Student: The target is a bacterial TIR domain-containing protein, or possibly one domain of it. Where does our minibinder sit on it?

Target sequence: MRRLFVLVFLLFPFFCSHGEEHIVFYRFGTKDPVAWNQLRKYFVTKGYRISLYDGADNLEEHVENVNRINGLNASLLIAMDYGIGDKNRSMVAVTTAKKGRGNILAIDEVPAVHGAESRELANLVAGTFKKNVMELPLFPLLGVDMPGIFLWVESTPDRSTEVFDKLHDGLQKYLKRGRKNEKQRKGQ

Starting binder: MDKDAYDFFAKNASKLMYYVEITDEDFDKIEEQFSKMEGFDPEEFAEIKKNYKKALKEYKKKKKKKK

Structure prediction before any mutation:
């Protein structure tokens, strides 16, 4: 018991000392529970804190979700349509949308604040999928107050881990680059 | 650009009308992105735009009926 606790204690500071990056997945598409549970387990095992939100059917519900998401103060958001099927396809995008239909809430100007960071994140993730970033008028990112991208993926069941590895690699490249940039500004 | 991104847009453009209106300027910027794709067909893209505008008109008509 004490020797087991000592080993666990030695590993625990290692995880805590690196900080826990908080990723929000904003789910679209079929939202298959088995596929998404595998995705969540994968990223939790890699040391991420994961929050899942389900995509809205209307703008009013979307605003409510985004207000809650923004309150998390997470590192970044991935609006993701993830499905299992008979093809392996992907697309990475950033939003050009500044307003929804009808009245726009004050938070709809927030995506412009994170535009450069969102494009950087998108380019790094798209690179791991060997894709270029699309610029589309995407409502899922409207009002999001953090770097955010849209990701569409269909994979065969046998390649789901490959998808997770690619996304993880892109996220790591982005997060390491962000820490470097922050250190340079502060250390000067 | 690649065919996966094009196929995504072709399938989903009309669904965006419920949240964000795609303007003619938006369609021009999107077309510019896809025009770099090997095998891009401007006539096919014009049909996607036409179908979007038809769906948008029907959506607006349906919304007026409910009021």
């Amino acid at each position: 018991m004490r020797r087991l606790f000592v080993l666990v204690f030695l590993l625990f500071p290692f995880f805590c000392s690196h900080g826990e990056e908080h990723i929000v997945f904003y789910r679209f598409g079929t939202k298959d529970p088995v596929a998404w549970n595998q995705l969540r387990k994968y990223f939790v095992t890699k040391g991420y804190r994961i929050s899942l939100y389900d995509g809205a059917d209307n703008l009013e519900e979307h605003v409510e979700n985004v207000n809650r998401i923004n309150g998390l103060n997470a590192s970044l958001l991935i609006a993701m349509d993830y499905g299992i099927g008979d093809k392996n396809r992907s697309m990475v995008a950033v939003t050009t949308a500044k307003k929804g239909r009808g009245n726009i809430l004050a938070i709809d100007e927030v995506p412009a604040v994170h535009g450069a960071e969102s494009r950087e994140l998108a380019n790094l993730v798209a690179g791991t999928f060997k894709k270029n970033v699309m610029e589309l008028p995407l409502f899922p990112l409207l009002g999001v107050d953090m770097p955010g991208i849209f990701l569409w993926v269909e994979s065969t069941p046998d390649r789901s881990t490959e998808v997770f590895d690619k996304l993880h690699d892109g996220l790591q490249k982005y997060l390491k680059r962000g820490r470097k940039n922050e250190k340079q500004r502060k250390g000067q | 650009m690649d065919k996966d991104a094009y196929d995504f847009f072709a399938k989903n453009a009309s669904k965006l009308m419920y949240y964000v209106e795609i303007t003619d300027e938006d369609f021009d910027k999107i077309e510019e992105q896809f025009s770099k794709m090997e095998g891009f067909d401007p006539e096919e893209f014009a049909e996607i735009k036409k179908n979007y505008k038809k769906a948008l008109k029907e959506y607006k008509k349906k919304k007026k009926k409910k009021k």

Tutor: The binder's first helix lies against strands bearing the target's Met91, Phe150 and Trp152. Its second helix covers target Met134 through Pro137, and the loop between them reaches target Phe139. Nothing here has been made or tested, so structures and binding effects alike are predictions.

Student: I'm curious whether the first step, Asp7Tyr with Glu21Trp, leaves the target bound more firmly.

Tutor: No, about as firmly, by prediction. Both original residues only graze the target, whereas Tyr7 rests on its Arg89 and Trp152, and Trp21 on its Phe139. But the pose shifts, and binder Tyr19 loses contacts with target Asp57 and Asn58, perhaps cancelling the gains. The starting design remains the incumbent, our best so far.

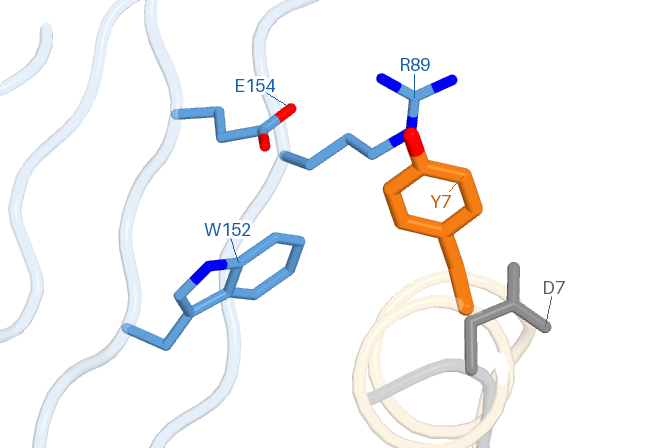
Asp7Tyr beside target Arg89, Trp152 and Glu154, with the old side chain gray, the new one orange and target residues blue. The close-ups each come from a single predicted structure, whose polar contacts are dashed; the description keeps to bonds found in a majority of the models.

Student: Briefly: Phe8Trp and binding?

Tutor: It is predicted to improve. In the first helix, Trp8 keeps phenylalanine's contacts with target Met91, Phe150 and Trp152 and also reaches Leu136 and Leu138. The larger ring probably fills this hydrophobic patch more completely. The replacement is carried forward.

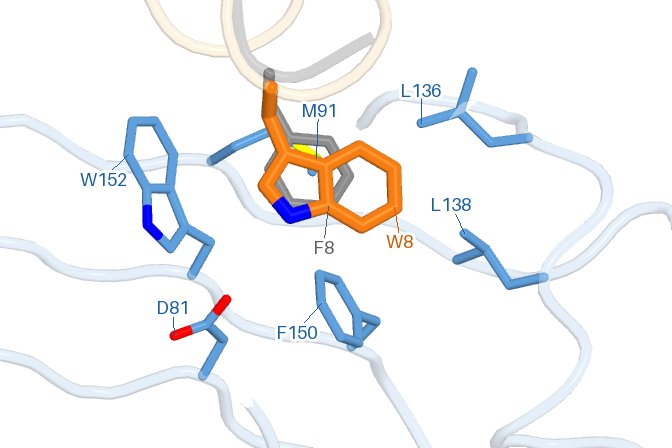
Phe8Trp among target Met91, Leu136, Leu138, Phe150 and Trp152.

Student: Would Ile22Ala with Phe34Tyr hurt how this binder sticks?

Tutor: Yes, it's predicted to hurt. In the loop, the small Ala22 hardly reaches target Pro137, where isoleucine sits snugly. In the second helix, Tyr34 still meets target Met134. Binder Trp8 also loses target Leu136 and Leu138. Reduced hydrophobic contact is a plausible cause, though neither replacement can be blamed alone.

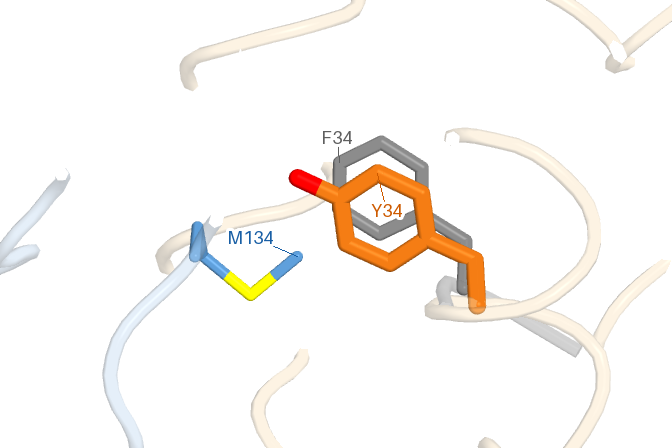
Phe34Tyr next to target Met134.

Student: True or false: Ile22Phe makes this a weaker binder.

Tutor: True, it is expected to be weaker. Phe22 still touches target Pro137, but target Arg101 loses a backbone hydrogen bond with binder Tyr19 and a salt bridge with binder Glu21. The bulkier ring may displace the neighboring loop. Ile22 stays.

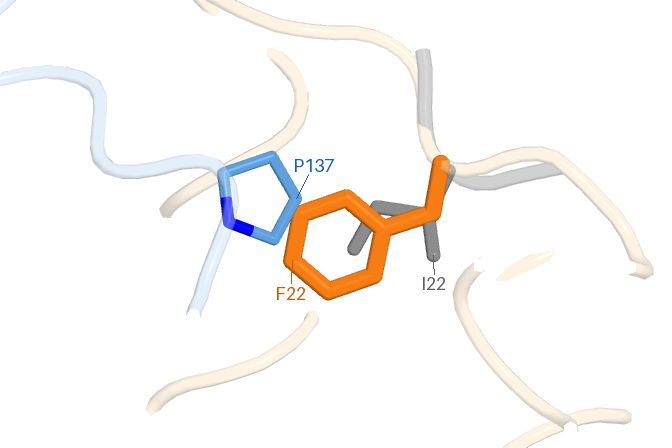
Ile22Phe next to target Pro137.

Student: Say what Tyr18Leu with Tyr19Phe does to the interaction.

Tutor: It tightens the predicted interaction. Tyr18 only brushes target Arg101, while Leu18 hydrogen-bonds to it through the backbone. Phe19, lacking the hydroxyl, gives up a hydrogen bond to target Asp57 but still lies against Asp57, Asn58, Leu59 and Phe139.

Nearby, binder Leu16 gains a backbone hydrogen bond with target Phe139 and settles against Pro140 and Phe150. A better-seated loop may outweigh some contacts lost by the first helix. Both replacements join the incumbent.

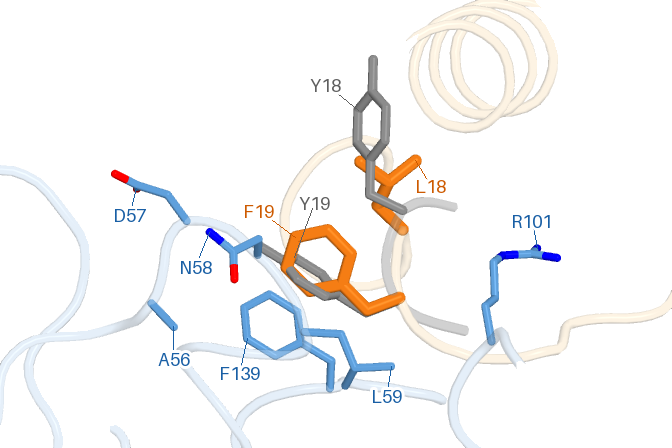
Tyr18Leu and Tyr19Phe with target Asp57, Asn58, Leu59, Arg101 and Phe139.

Student: Is Phe19Tyr with Val20Phe likely to be harmful to binding?

Tutor: Yes, the prediction is that it's harmful. Tyr19 regains the hydrogen bond to target Asp57. Phe20 keeps target Pro137 and Phe139 and trades Ala97 for Leu138 and Leu142. However, binder residues 18 to 20 all lose their backbone hydrogen bonds to target Arg101, suggesting that the loop accommodates this pair poorly. Neither is kept.

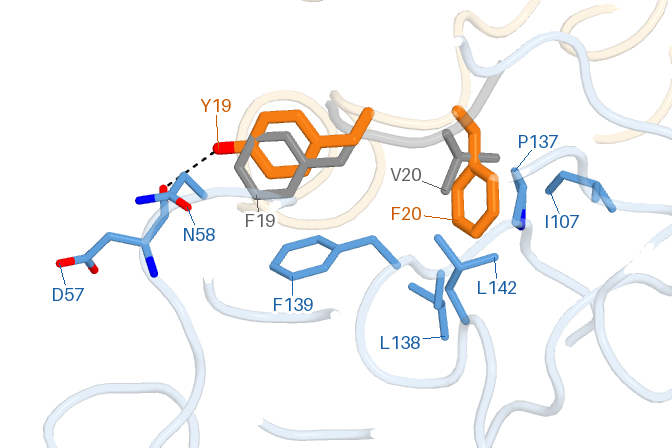
Phe19Tyr and Val20Phe with target Asp57, Asn58, Pro137, Leu138, Phe139 and Leu142.

Student: I'd appreciate your insight on Ile22Leu with Phe34Leu. Is the target held more firmly than by the incumbent?

Tutor: No, far less firmly, as modelled. Leu22 preserves contact with target Pro137, but Leu34 scarcely reaches target Met134, which the phenylalanine ring covers. Binder Met37 moves against that methionine, while binder Met1 leaves it and binder Ile30 loses target Leu136. The second helix may need the ring's reach, although this step doesn't separate the two replacements.

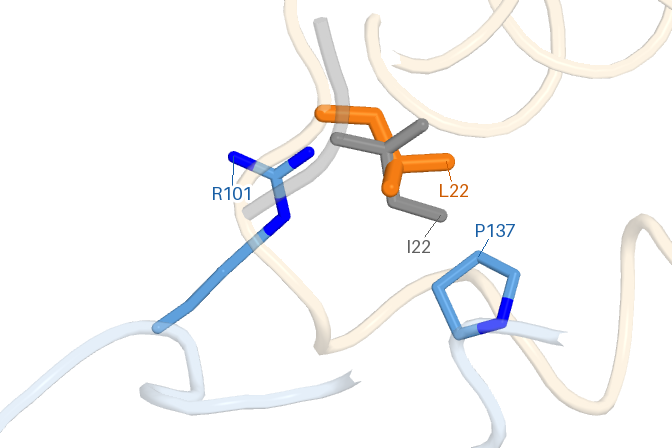
Ile22Leu with target Arg101 and Pro137.

Student: In brief, what do Leu16Pro and Met17Glu do for binding?

Tutor: They improve it in the prediction. Leu16's contacts with target Phe28, Pro140 and Phe150 disappear, as does its backbone hydrogen bond with Phe139; proline has no amide hydrogen to donate. Binder residue 17 moves from target Pro137 to Asp57.

The loop appears to slide along the target. Binder Leu18 takes over target Phe28, Phe150 and the bond with Phe139. Binder Phe19 now lies on target Leu136, Pro137 and Leu138, and binder Val20 pairs its backbone with that of Pro137. This arrangement seems a likelier explanation than the meeting of two acidic residues. Both replacements are carried forward.

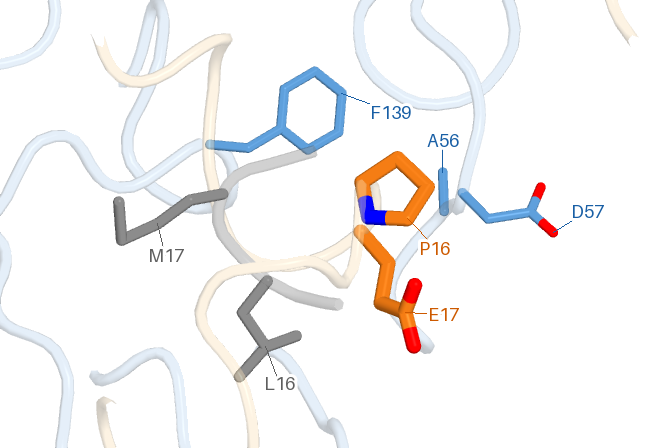
Leu16Pro and Met17Glu near target Ala56, Asp57 and Phe139, with the old binder laid onto the new pose.

Student: Would Leu18Phe hurt the binder's grip?

Tutor: No, no real effect is expected. Phe18 keeps the contacts with target Phe28 and Phe150 and the backbone bond with Phe139, and adds Asp81. Binder Trp8 also gains a hydrogen bond to that aspartate. Leucine apparently covers this patch well enough already, and it stays.

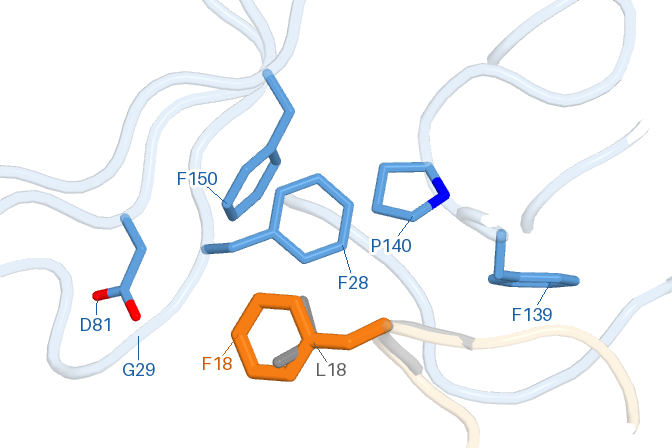
Leu18Phe among target Phe28, Asp81, Phe139 and Phe150.

Student: True or false: Glu17Leu with Gln33Asn weakens binding.

Tutor: True, predicted binding becomes much weaker. Leu17 keeps target Asp57 and adds Asn58 and Phe139. In the second helix, Gln33 lies along target Met134 and Glu135 and hydrogen-bonds to the latter's backbone; asparagine, one carbon shorter, makes no lasting contact. Binder Leu18 also comes off target Phe28 and Phe150. Either loss could matter, and the incumbent stands.

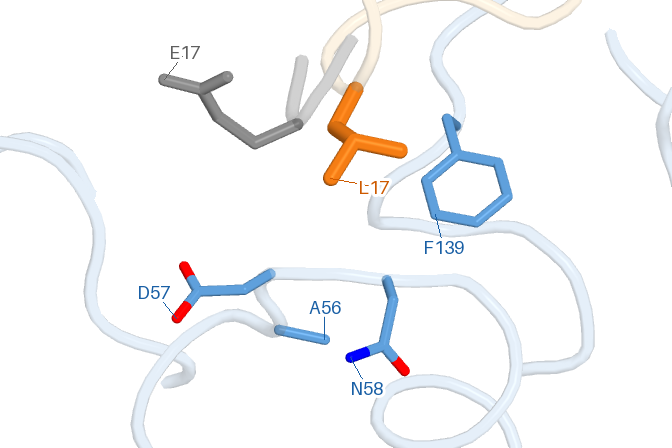
Glu17Leu with target Ala56, Asp57, Asn58 and Phe139.

Student: Tell me what Phe19Met with Val20Lys does to the interaction.

Tutor: Nothing notable; the modelled interaction holds. Met19 retains target Leu136 and Pro137 but not Leu138. Lys20 swaps target Ala97 for Leu138, keeping Phe139 and the backbone bond with Pro137. Lysine's long hydrocarbon stem may stand in for valine. The incumbent is unchanged.

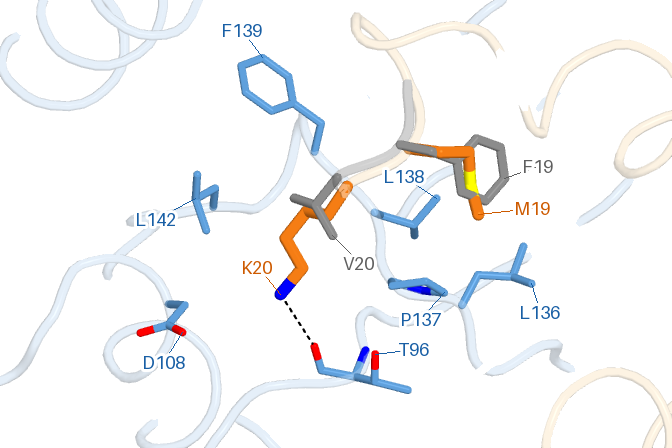
Phe19Met and Val20Lys along target Leu136, Pro137, Leu138 and Phe139.

Student: Is Phe9Asn with Gln33His likely to do harm?

Tutor: Yes, severe harm to binding is predicted. In the first helix, Asn9 still touches target Leu136, but offers it a polar amide in place of a hydrophobic ring. His33 keeps target Met134 and loses Glu135, hydrogen bond included. Binder Asp2 also loses its salt bridge with target Lys131, and binder Asp4 its hydrogen bond to target Ser90. Both steps that remove Gln33 fare very badly, which suggests it matters, though each includes another replacement.

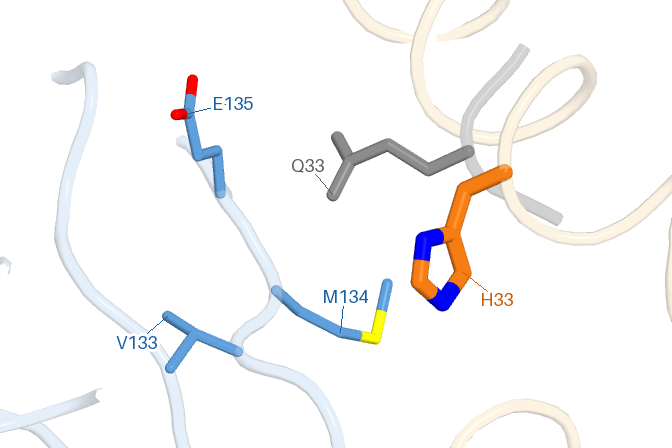
Gln33His beside target Val133, Met134 and Glu135.

Student: I wonder whether Glu17Asp with Leu18Thr holds the target more firmly than the incumbent does.

Tutor: No, less firmly, according to the prediction. Asp17 stays on target Asp57 and adds Phe139. Thr18 preserves the backbone bond with target Phe139 but loses Phe28 and Phe150, and binder Ile22 and Asp26 leave target Pro137. Threonine is probably too small and polar for those aromatic rings, though Asp17 may contribute.

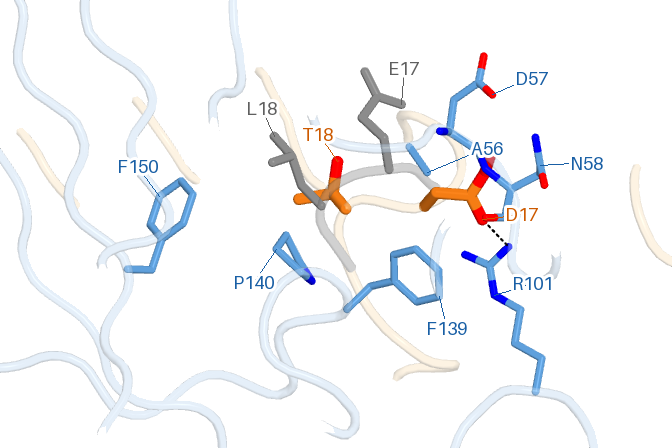
Glu17Asp and Leu18Thr with target Asp57, Phe139, Pro140 and Phe150.

Student: Briefly: Val20Phe on its own?

Tutor: It impairs computed binding. Phe20 keeps target Phe139 and reaches Leu59 and Ile104, but gives up Ala97 and Pro137, including the backbone bond. Since lysine is tolerated here alongside Met19 and keeps that bond, the trouble may be the ring's rigid bulk. Val20 stays.

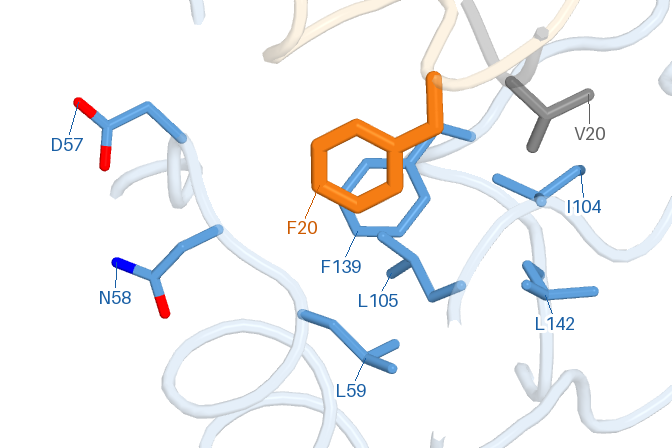
Val20Phe near target Leu59, Ile104 and Phe139.

Student: Would Ala5Pro hurt how the binder sticks?

Tutor: No, the prediction shows no real effect. Pro5 sits against target Met91 and Met134 just as alanine does. Proline often disrupts helices, but this position is near the start of the first helix, where it is usually easier to accommodate. The incumbent keeps Ala5.

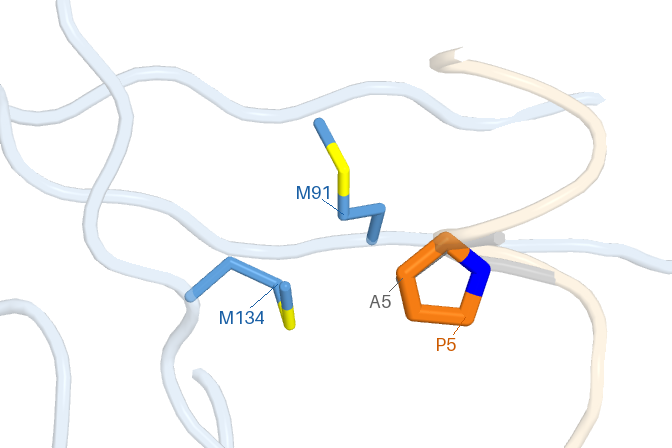
Ala5Pro beside target Met91 and Met134.

Student: True or false: Ile30Val makes the binder weaker.

Tutor: False; its predicted binding barely shifts. In the second helix, the shorter Val30 keeps target Leu136 and loses Pro137, while binder Trp8 gains target Leu138. These small changes may offset each other, and Ile30 stays.

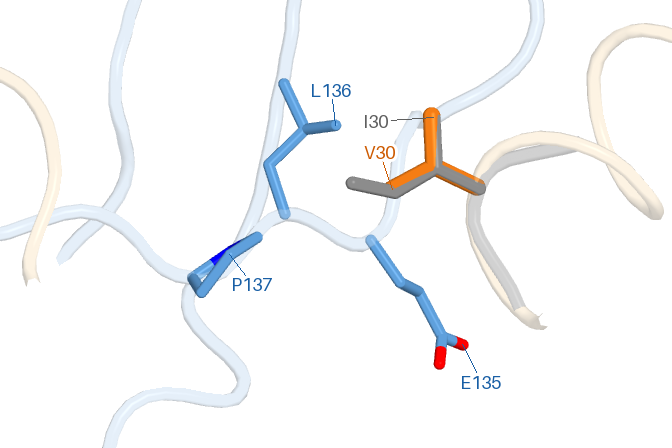
Ile30Val with target Glu135, Leu136 and Pro137.

Student: Which design is best overall?

Tutor: The incumbent carrying Phe8Trp, Leu16Pro, Met17Glu, Tyr18Leu and Tyr19Phe. It is predicted to bind far better than the starting design, and its interface is modelled with confidence.

Final binder: MDKDAYDWFAKNASKPELFVEITDEDFDKIEEQFSKMEGFDPEEFAEIKKNYKKALKEYKKKKKKKK

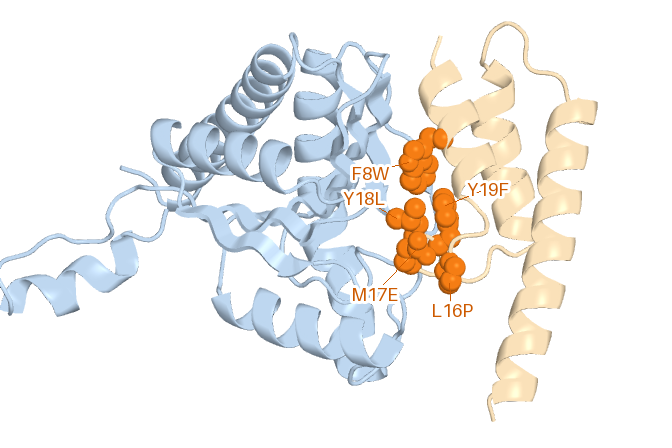
The whole final complex, with the target pale blue, the binder pale orange and side chains that differ from the start as orange spheres.

Student: So what does this target want from a binder?

Tutor: The predictions favor hydrophobic coverage secured by hydrogen bonds to the target's backbone. In the first helix, that means tryptophan at position 8 against target Met91, Phe150 and Trp152, the only gain traced to a single replacement. Binder Phe9 covers target Leu136, and acidic residues at 2 and 4 pair with target Lys131.

In the loop, they favor leucine or phenylalanine at 18 against target Phe28 and Phe150, a hydrophobic residue at 19, and isoleucine at 22. The backbones of 18 and 20 bond to target Phe139 and Pro137. In the second helix, paired replacements point to glutamine at 33 for reaching target Glu135, and phenylalanine at 34 for covering target Met134.

Binder positions 5 and 30 allow some latitude. The clearest thing to avoid is phenylalanine at 20 or 22. With less certainty, the predictions also discourage small polar residues at 9 or 18, and replacing Gln33 or Phe34.